# Mutating a helical minibinder against a MarR family regulator

The target is a MarR family EPS-associated transcriptional regulator from Burkholderiales, possibly a single domain of it. All structures and binding outcomes described here are computed predictions, not measurements.

Target sequence: MNPAGNLDAAVSHADDASALDALRLLQERPELSQRELSRQLGLSLGKTHYLLHALLDKGLLKVKNFRQADNKMAYAYLLTPKGIRAKVALTRSFLARKEAEFEQLQATIARLRQEVQHDHTPHTGPDH

Starting design: NKELEKLADRQVELYAELAELLEAGDDGPAARKVQQKMSDTFEEAKEVAGGDEEAFDRFLDMIGEGIEEAAEAQ

The two are predicted to dock like this:
């Protein structure tokens, strides 16, 4: 039994959505700070740090520093070509999962609506 | 968990080291070595947590707290 595998599996599904969101945000705004990313992703700063490190470690991002107008040093997270390809693959996978979830939800809603209509009459028998 | 606390402290130190390298314009082999050490620290923390998701989340929270404290010292 692999306890680390259980943690990885649970984190992997949540990380896919967060990883896609991070890649999407950084493609548009590569200069976002870890704190701003944390806020926009809805993750703690520590989880954001972990996520960014994982993306850097996989070669999906690279960091580049630059000097801002106020003479402070800053840096940007740039998508690599591998990162762009990963974003496309994650988008496709995430969309497929969300479409499947949507179909399941639609079926559940349709069933519940049918049950409510059949139970609308207070005495007996369907009226709707 | 004292072992996870030590690992979180190590990660915060590595984060600061990486930031110093990047601020000096050094994004080459030295920066990559620090990133590898950070990866090793995360892997060690995952083993120490042993699948305990709450313990690992607290480890990440300690890292975030340490990063915040360093930023406030400016």
């Amino acid at each position: 039994m692999n306890p680390a595998g259980n943690l990885d599996a649970a984190v992997s599904h949540a990380d896919d959505a967060s990883a896609l969101d991070a890649l999407r945000l950084l493609q548009e705004r590569p200069e976002l700070s870890q704190r701003e990313l944390s806020r926009q992703l809805g993750l703690s700063l520590g989880k954001t740090h972990y996520l960014l490190h994982a993306l850097l470690d996989k070669g999906l991002l690279k960091v580049k520093n630059f000097r801002q107008a106020d003479n402070k040093m800053a840096y940007a997270y740039l998508l690599t070509p591998k990162g762009i390809r990963a974003k496309v693959a994650l988008t496709r996978s995430f969309l497929a999962r969300k479409e499947a979830e949507f179909e399941q939800l639609q079926a559940t809603i349709a069933r519940l609506r049918q049950e409510v209509q059949h139970d609308h009459t207070p005495h007996t028998g369907p009226d709707h | 968990n004292k072992e996870l606390e030590k690992l979180a402290d190590r990660q915060v130190e590595l984060y600061a080291e990486l930031a110093e390298l990047l601020e000096a314009g050094d994004d080459g082999p030295a920066a990559r070595k620090v990133q590898q050490k950070m990866s090793d620290t995360f892997e060690e923390a995952k083993e120490v947590a042993g699948g305990d998701e709450e313990a690992f989340d607290r480890f990440l929270d300690m890292i975030g707290e340490g990063i915040e404290e360093a930023a406030e010292a400016q």

The starting design is a 74-residue minibinder whose three helices gather around the target helix that carries H49, Y50 and H53. From binder helix 1, Y15 rests on target H49, while L22 lies against target V63 on a neighboring strand and forms a backbone hydrogen bond to target N65. From helix 2, M38 and S39 meet target H53, S39 also hydrogen-bonds to target D57, and F42 spans target H49, Y50 and H53.

In binder helix 3, F56 leans on target Y50, L60 covers target G46, K47 and Y50, and I63 touches target H49. Binder I67 and E68 sit against target L45, and E68 forms a salt bridge with target R35. Each variant is built on and compared with the reference, the best design so far. All mutations are in the binder.

Variant 1. Q11E, S39N, E53Q and L60Q together are predicted to be very harmful. In the reference, binder S39 and L60 are well engaged, Q11 grazes target H49, and E53 has no lasting contact. The variant cannot be placed reliably on the target. A polar amide may be a poor substitute for leucine at position 60, but the blame cannot be assigned to one mutation.

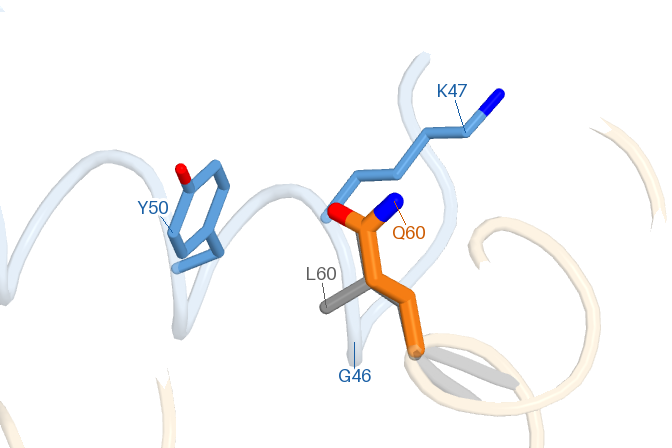
L60Q near target G46, K47 and Y50, with the variant laid onto the earlier pose and the old side chain in gray, the new one in orange and target residues in blue. Only one of the repeated predictions is pictured each time, with dashes for its possible hydrogen bonds; the text follows the consensus of the predictions, so the two can differ.

Variant 2. D40N is predicted to be harmless. Neither aspartate nor asparagine at this helix 2 position keeps contact with the target, which probably explains why removing the charge matters so little. With no gain, the mutation is not kept.

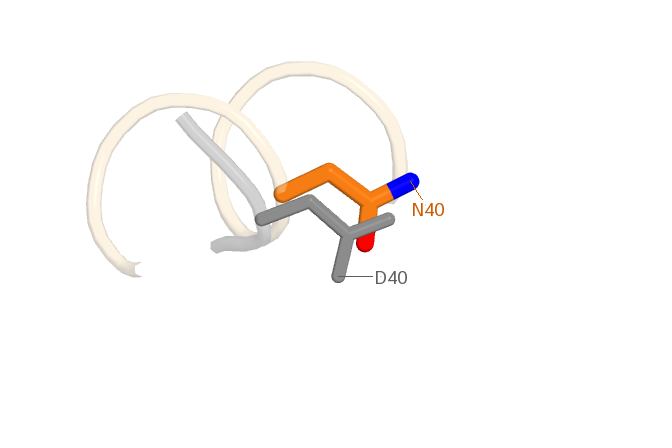
D40N, with no target residue near enough to draw.

Variant 3. For M38N, the predicted effect is strongly negative. The methionine in helix 2 lies against target H53, and with asparagine no dependable binding mode emerges. A long, flexible, nonpolar side chain can mold itself to a histidine ring, a role that a short polar one probably cannot fill.

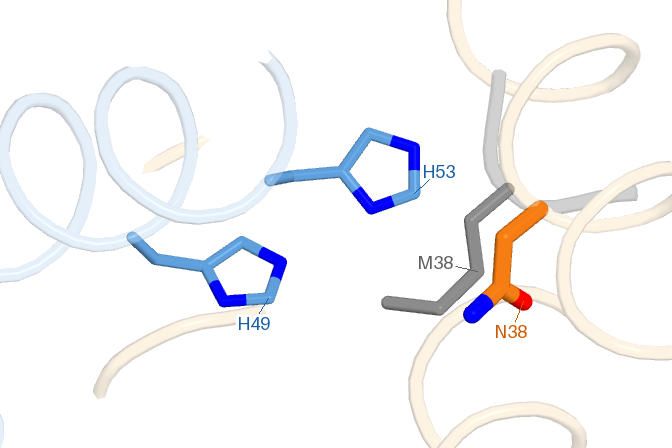
M38N beside target H49 and H53.

Variant 4. Q11G is predicted to be harmful. Glycine gives up the glutamine's light touch on target H49, and binder I63 loses its contact with that histidine too. New contacts from binder D57 to target K47 and from binder D61 to target S44 do not compensate. Poorer coverage of the histidine may be responsible, as may glycine's tendency to destabilize helices.

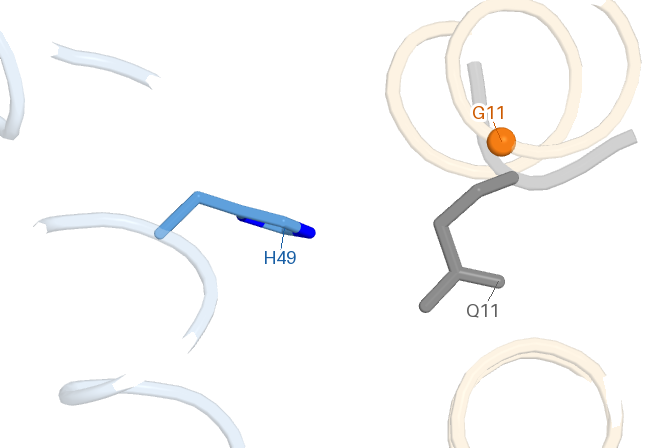
Q11G beside target H49.

Variant 5. K46A has a negative predicted effect. This helix 2 lysine only brushes target Y50, yet without it the binder's placement becomes uncertain. So faint a contact does not readily explain the result.

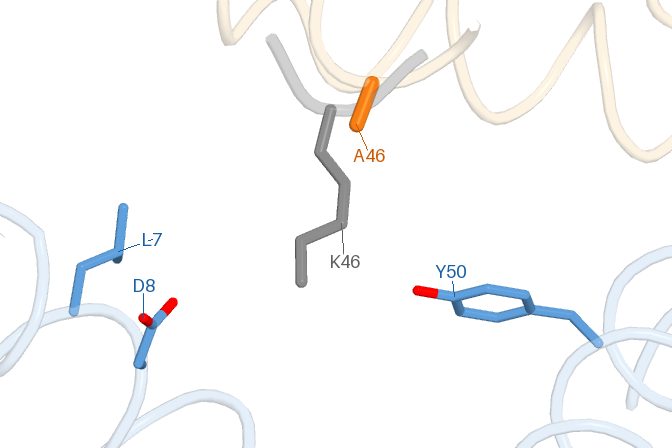
K46A with target L7, D8 and Y50.

Variant 6. K46E is also predicted to be harmful. Glutamate restores some of the length that alanine lacks but reverses the lysine's charge, and the placement is again uncertain. Both replacements remove a positive charge, so that charge may matter near target Y50 or within the binder itself.

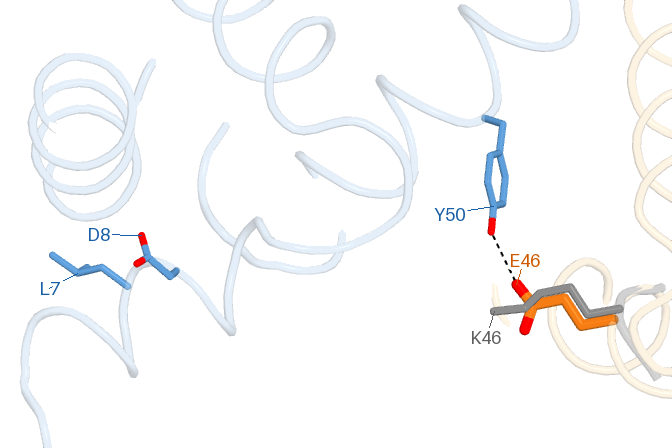
K46E with target L7, D8 and Y50.

Variant 7. L60F is predicted to be very harmful. The leucine in helix 3 fits over target G46, beside target K47 and Y50, whereas the variant finds no convincing position. Glycine leaves a shallow hollow on a helix surface, and a rigid aromatic ring may match this one less well than leucine does.

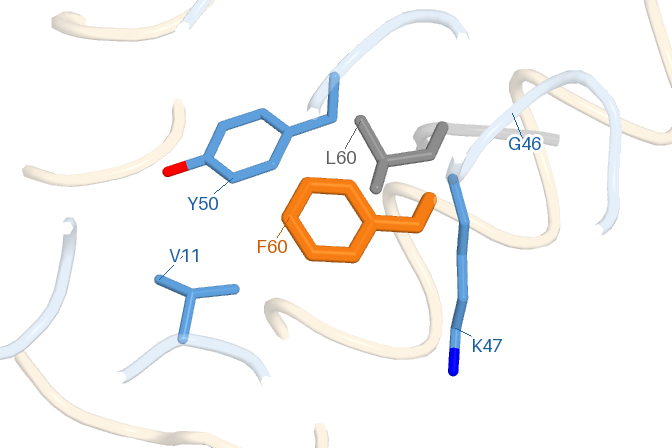
L60F among target V11, G46, K47 and Y50.

Variant 8. Combining Q11T, E53Q, D57L and D61Y has a strongly negative predicted effect. In the reference, binder Q11, D57 and D61 skim target H49, K47 and S44, respectively, and binder E53 has no regular partner. The variant yields no trustworthy complex. Removing three acidic groups from helix 3 could weaken attraction to target K47, although no mutation is tested alone.

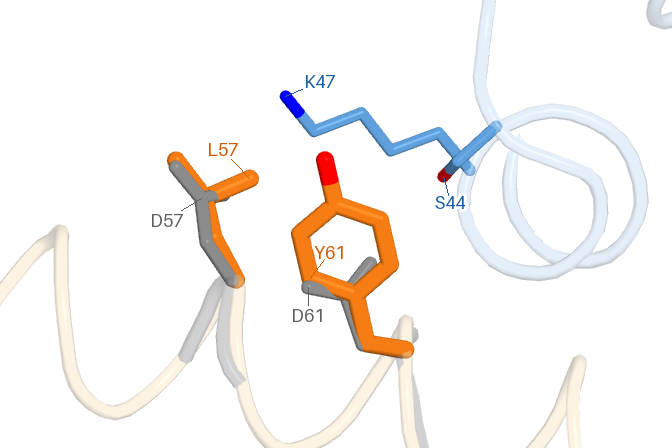
D57L and D61Y near target S44 and K47, with the variant laid onto the earlier pose.

Variant 9. The predicted effect of Q35N is negative. From helix 2, the glutamine just reaches target H53, L56 and V63, and shortening it leaves the binding mode unresolved. Asparagine keeps the polar amide but has one less methylene, so it probably offers this largely nonpolar patch even less.

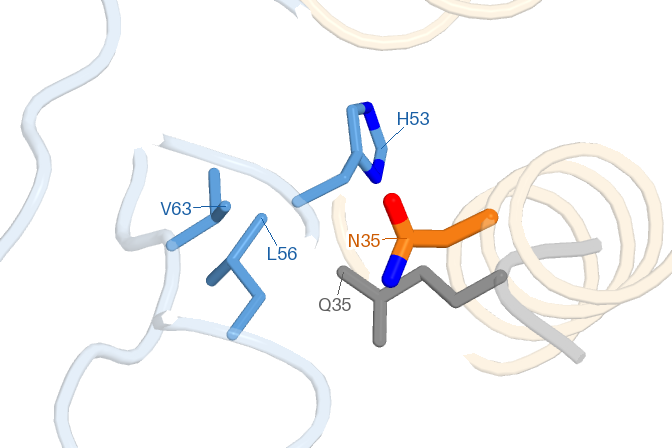
Q35N facing target H53, L56 and V63.

Variant 10. Q35I is predicted to be helpful. Where glutamine makes only glancing contact, isoleucine settles against target H53 and L56, with a backbone hydrogen bond to the histidine. Binder L22 also gains contact with target N65, and binder S39 adds a hydrogen bond to target H53. Together with Q35N, this suggests that the patch prefers nonpolar bulk to an amide. Q35I is carried forward in the new reference.

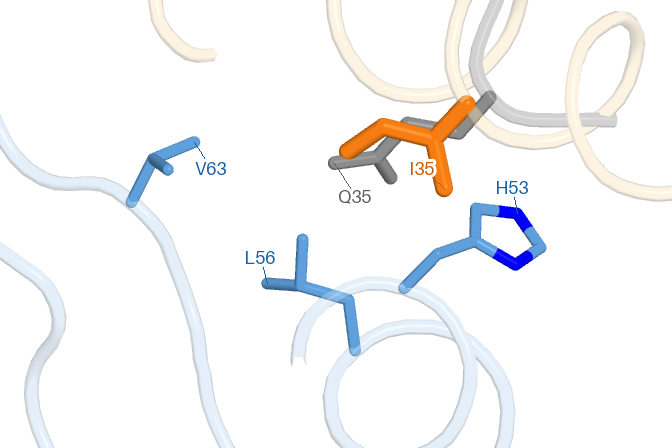
Q35I facing target H53, L56 and V63.

Variant 11. D26E, D27N, F42M and L60F are jointly predicted to be very harmful. The binder shifts, and its loop residues 26 and 27 lose their light contacts around target N65. M42 retains target Y50 and H53 but lets go of H49, which binder F60 now touches instead of target K47. Binder L22 leaves target N65 and Y75 and meets target K62. L60F, already unfavorable alone, plausibly contributes, but the others may as well.

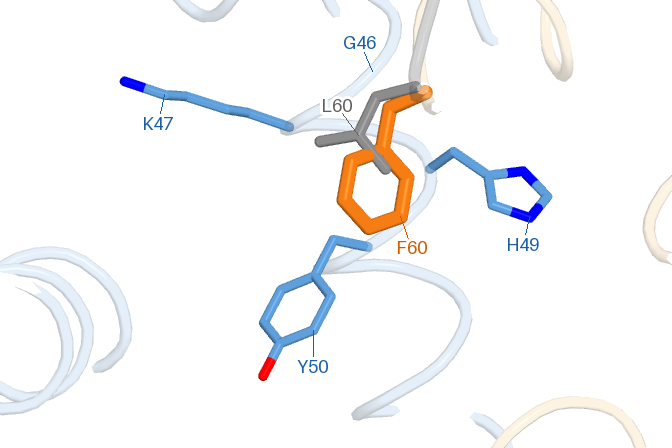
L60F with target G46, K47, H49 and Y50, with the old binder laid onto the new pose.

Variant 12. With D26S, Q36L, F42M and L60V, the predicted effect is strongly negative. Binder D26 and Q36 have only marginal contacts with target N65 and D57 in the reference, while F42 and L60 both bear on target Y50. No reliable arrangement is found for the variant. Altering both of these central side chains is a likely cause, though it is not isolated.

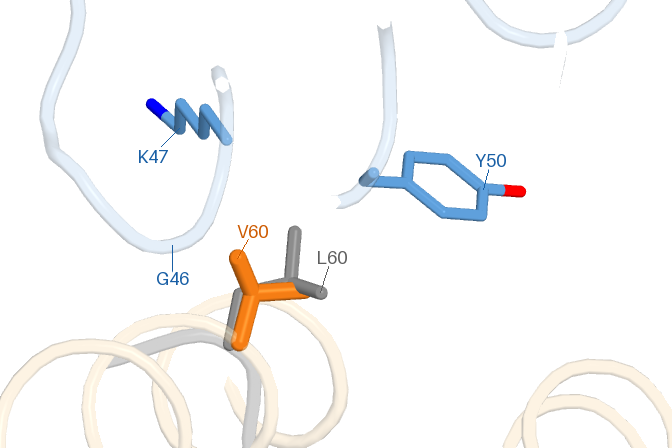
L60V near target G46, K47 and Y50, with the variant laid onto the earlier pose.

Variant 13. Y15Q has a positive predicted effect. In the current reference, this helix 1 tyrosine only grazes target Q34, H49 and Y75. Glutamine hydrogen-bonds to target Q34 and lies against H49, suggesting that a flexible amide suits this polar spot better than a large ring. Binder D26 and D27 also gain contacts with target N65, although binder I35 and S39 lose their hydrogen bonds to target H53. Y15Q joins Q35I in the reference.

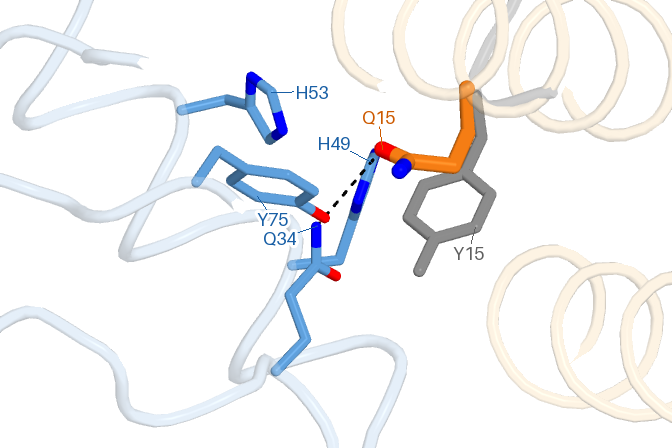
Y15Q among target Q34, H49, H53 and Y75.

Variant 14. E53K is predicted to be harmless. The helix 3 glutamate touches target H13 in this reference, while lysine has no consistent partner. That contact appears dispensable, and the reference stays unchanged.

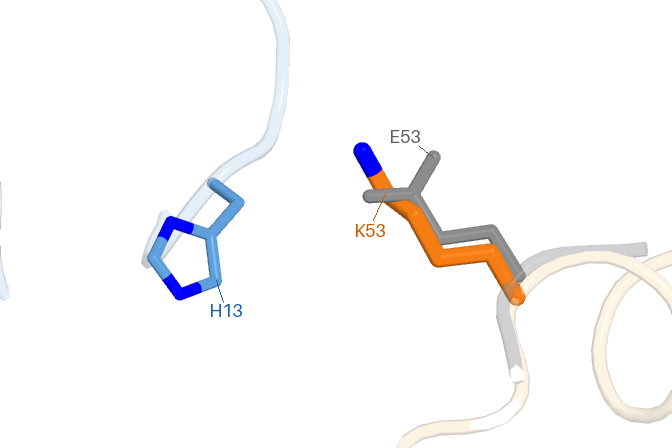
E53K near target H13.

Variant 15. For K33A, the predicted effect is neutral. Neither side chain at this helix 2 position engages the target, so there is probably little to gain or lose. The variant is not adopted.

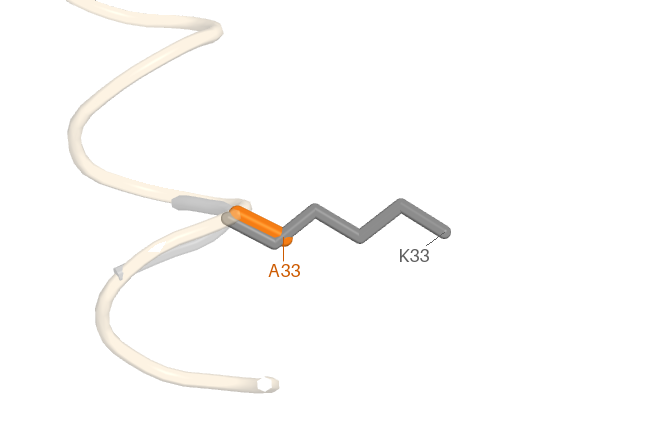
K33A, with no target residue near enough to draw.

Variant 16. L60W is predicted to be very harmful. With tryptophan replacing the leucine over target G46, K47 and Y50, the binder has no well-defined placement. This echoes L60F and supports the idea that the site accommodates aromatic rings poorly.

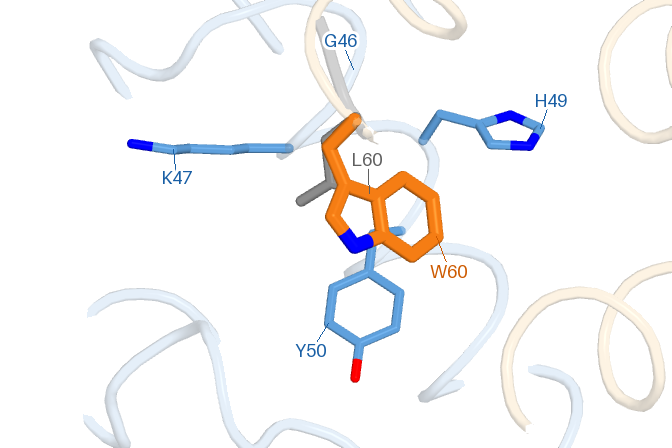
L60W near target G46, K47, H49 and Y50, with the variant laid onto the earlier pose.

Variant 17. Q11R has a strongly negative predicted effect. Binder Q11 now rests on target H49 and hydrogen-bonds to it, and arginine does both too. The losses lie elsewhere: binder Q15 comes off target H49, and binder D26 and D27 lose hydrogen bonds to target N65, although binder S39 regains one to target H53. The longer, charged side chain may preserve its own contacts at the expense of others.

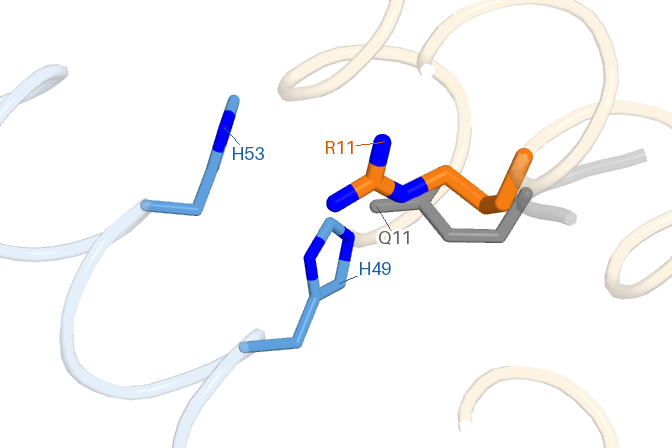
Q11R beside target H49 and H53.

Variant 18. K6R, A19T, K33A and S39A together are predicted to be helpful. Alanine at position 39 trades serine's hydrogen bond to target D57 for simple packing, and T19 gains a faint contact with target Y75. Binder positions 6 and 33 remain without steady partners. Alanine may stabilize helix 2, but no single mutation can be credited, and K33A alone is neutral. All four are kept.

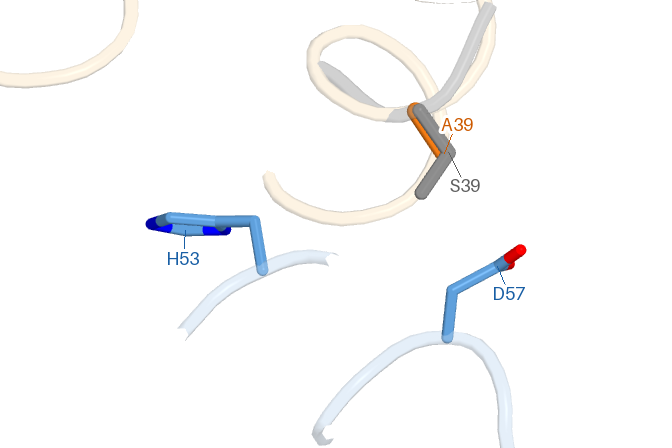
S39A beside target H53 and D57.

The best design is variant 18, which carries K6R, Y15Q, A19T, K33A, Q35I and S39A. It is predicted to be far better than the starting design, and its interface is modelled with confidence.

Final design: NKELERLADRQVELQAELTELLEAGDDGPAARAVIQKMADTFEEAKEVAGGDEEAFDRFLDMIGEGIEEAAEAQ

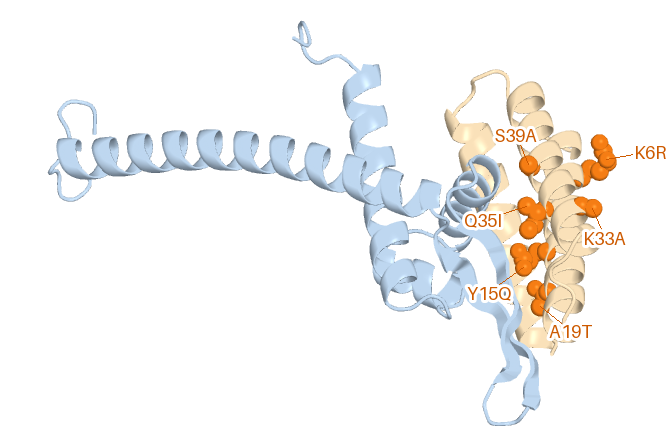
The whole final complex, with the target in pale blue, the binder in pale orange and the side chains that differ from the start as orange spheres.

Against this target, the predictions favor a nonpolar binder face made of M38, F42, F56, L60, I63 and I67, covering the target helix from L45 to H53. Methionine at binder position 38 and leucine at 60 outperform every replacement tried, and position 35 does best with isoleucine, facing target H53 and L56. Around that face, the favored contacts are largely polar. Binder Q11 and Q15 hydrogen-bond to target H49 and Q34, and binder D27 and E68 form salt bridges with target K64 and R35. Binder L22, D26 and D27 hold the target strand at N65.

The predictions disfavor aromatic rings at binder position 60, asparagine at 35 or 38, glycine or arginine at 11, and alanine or glutamate in place of K46. The changes tried singly at binder positions 33, 40 and 53 make little difference. The gains that can be traced to single mutations come from turning a glancing contact into a well-matched one, with a nonpolar side chain for a nonpolar patch and an amide for a hydrogen-bonding partner.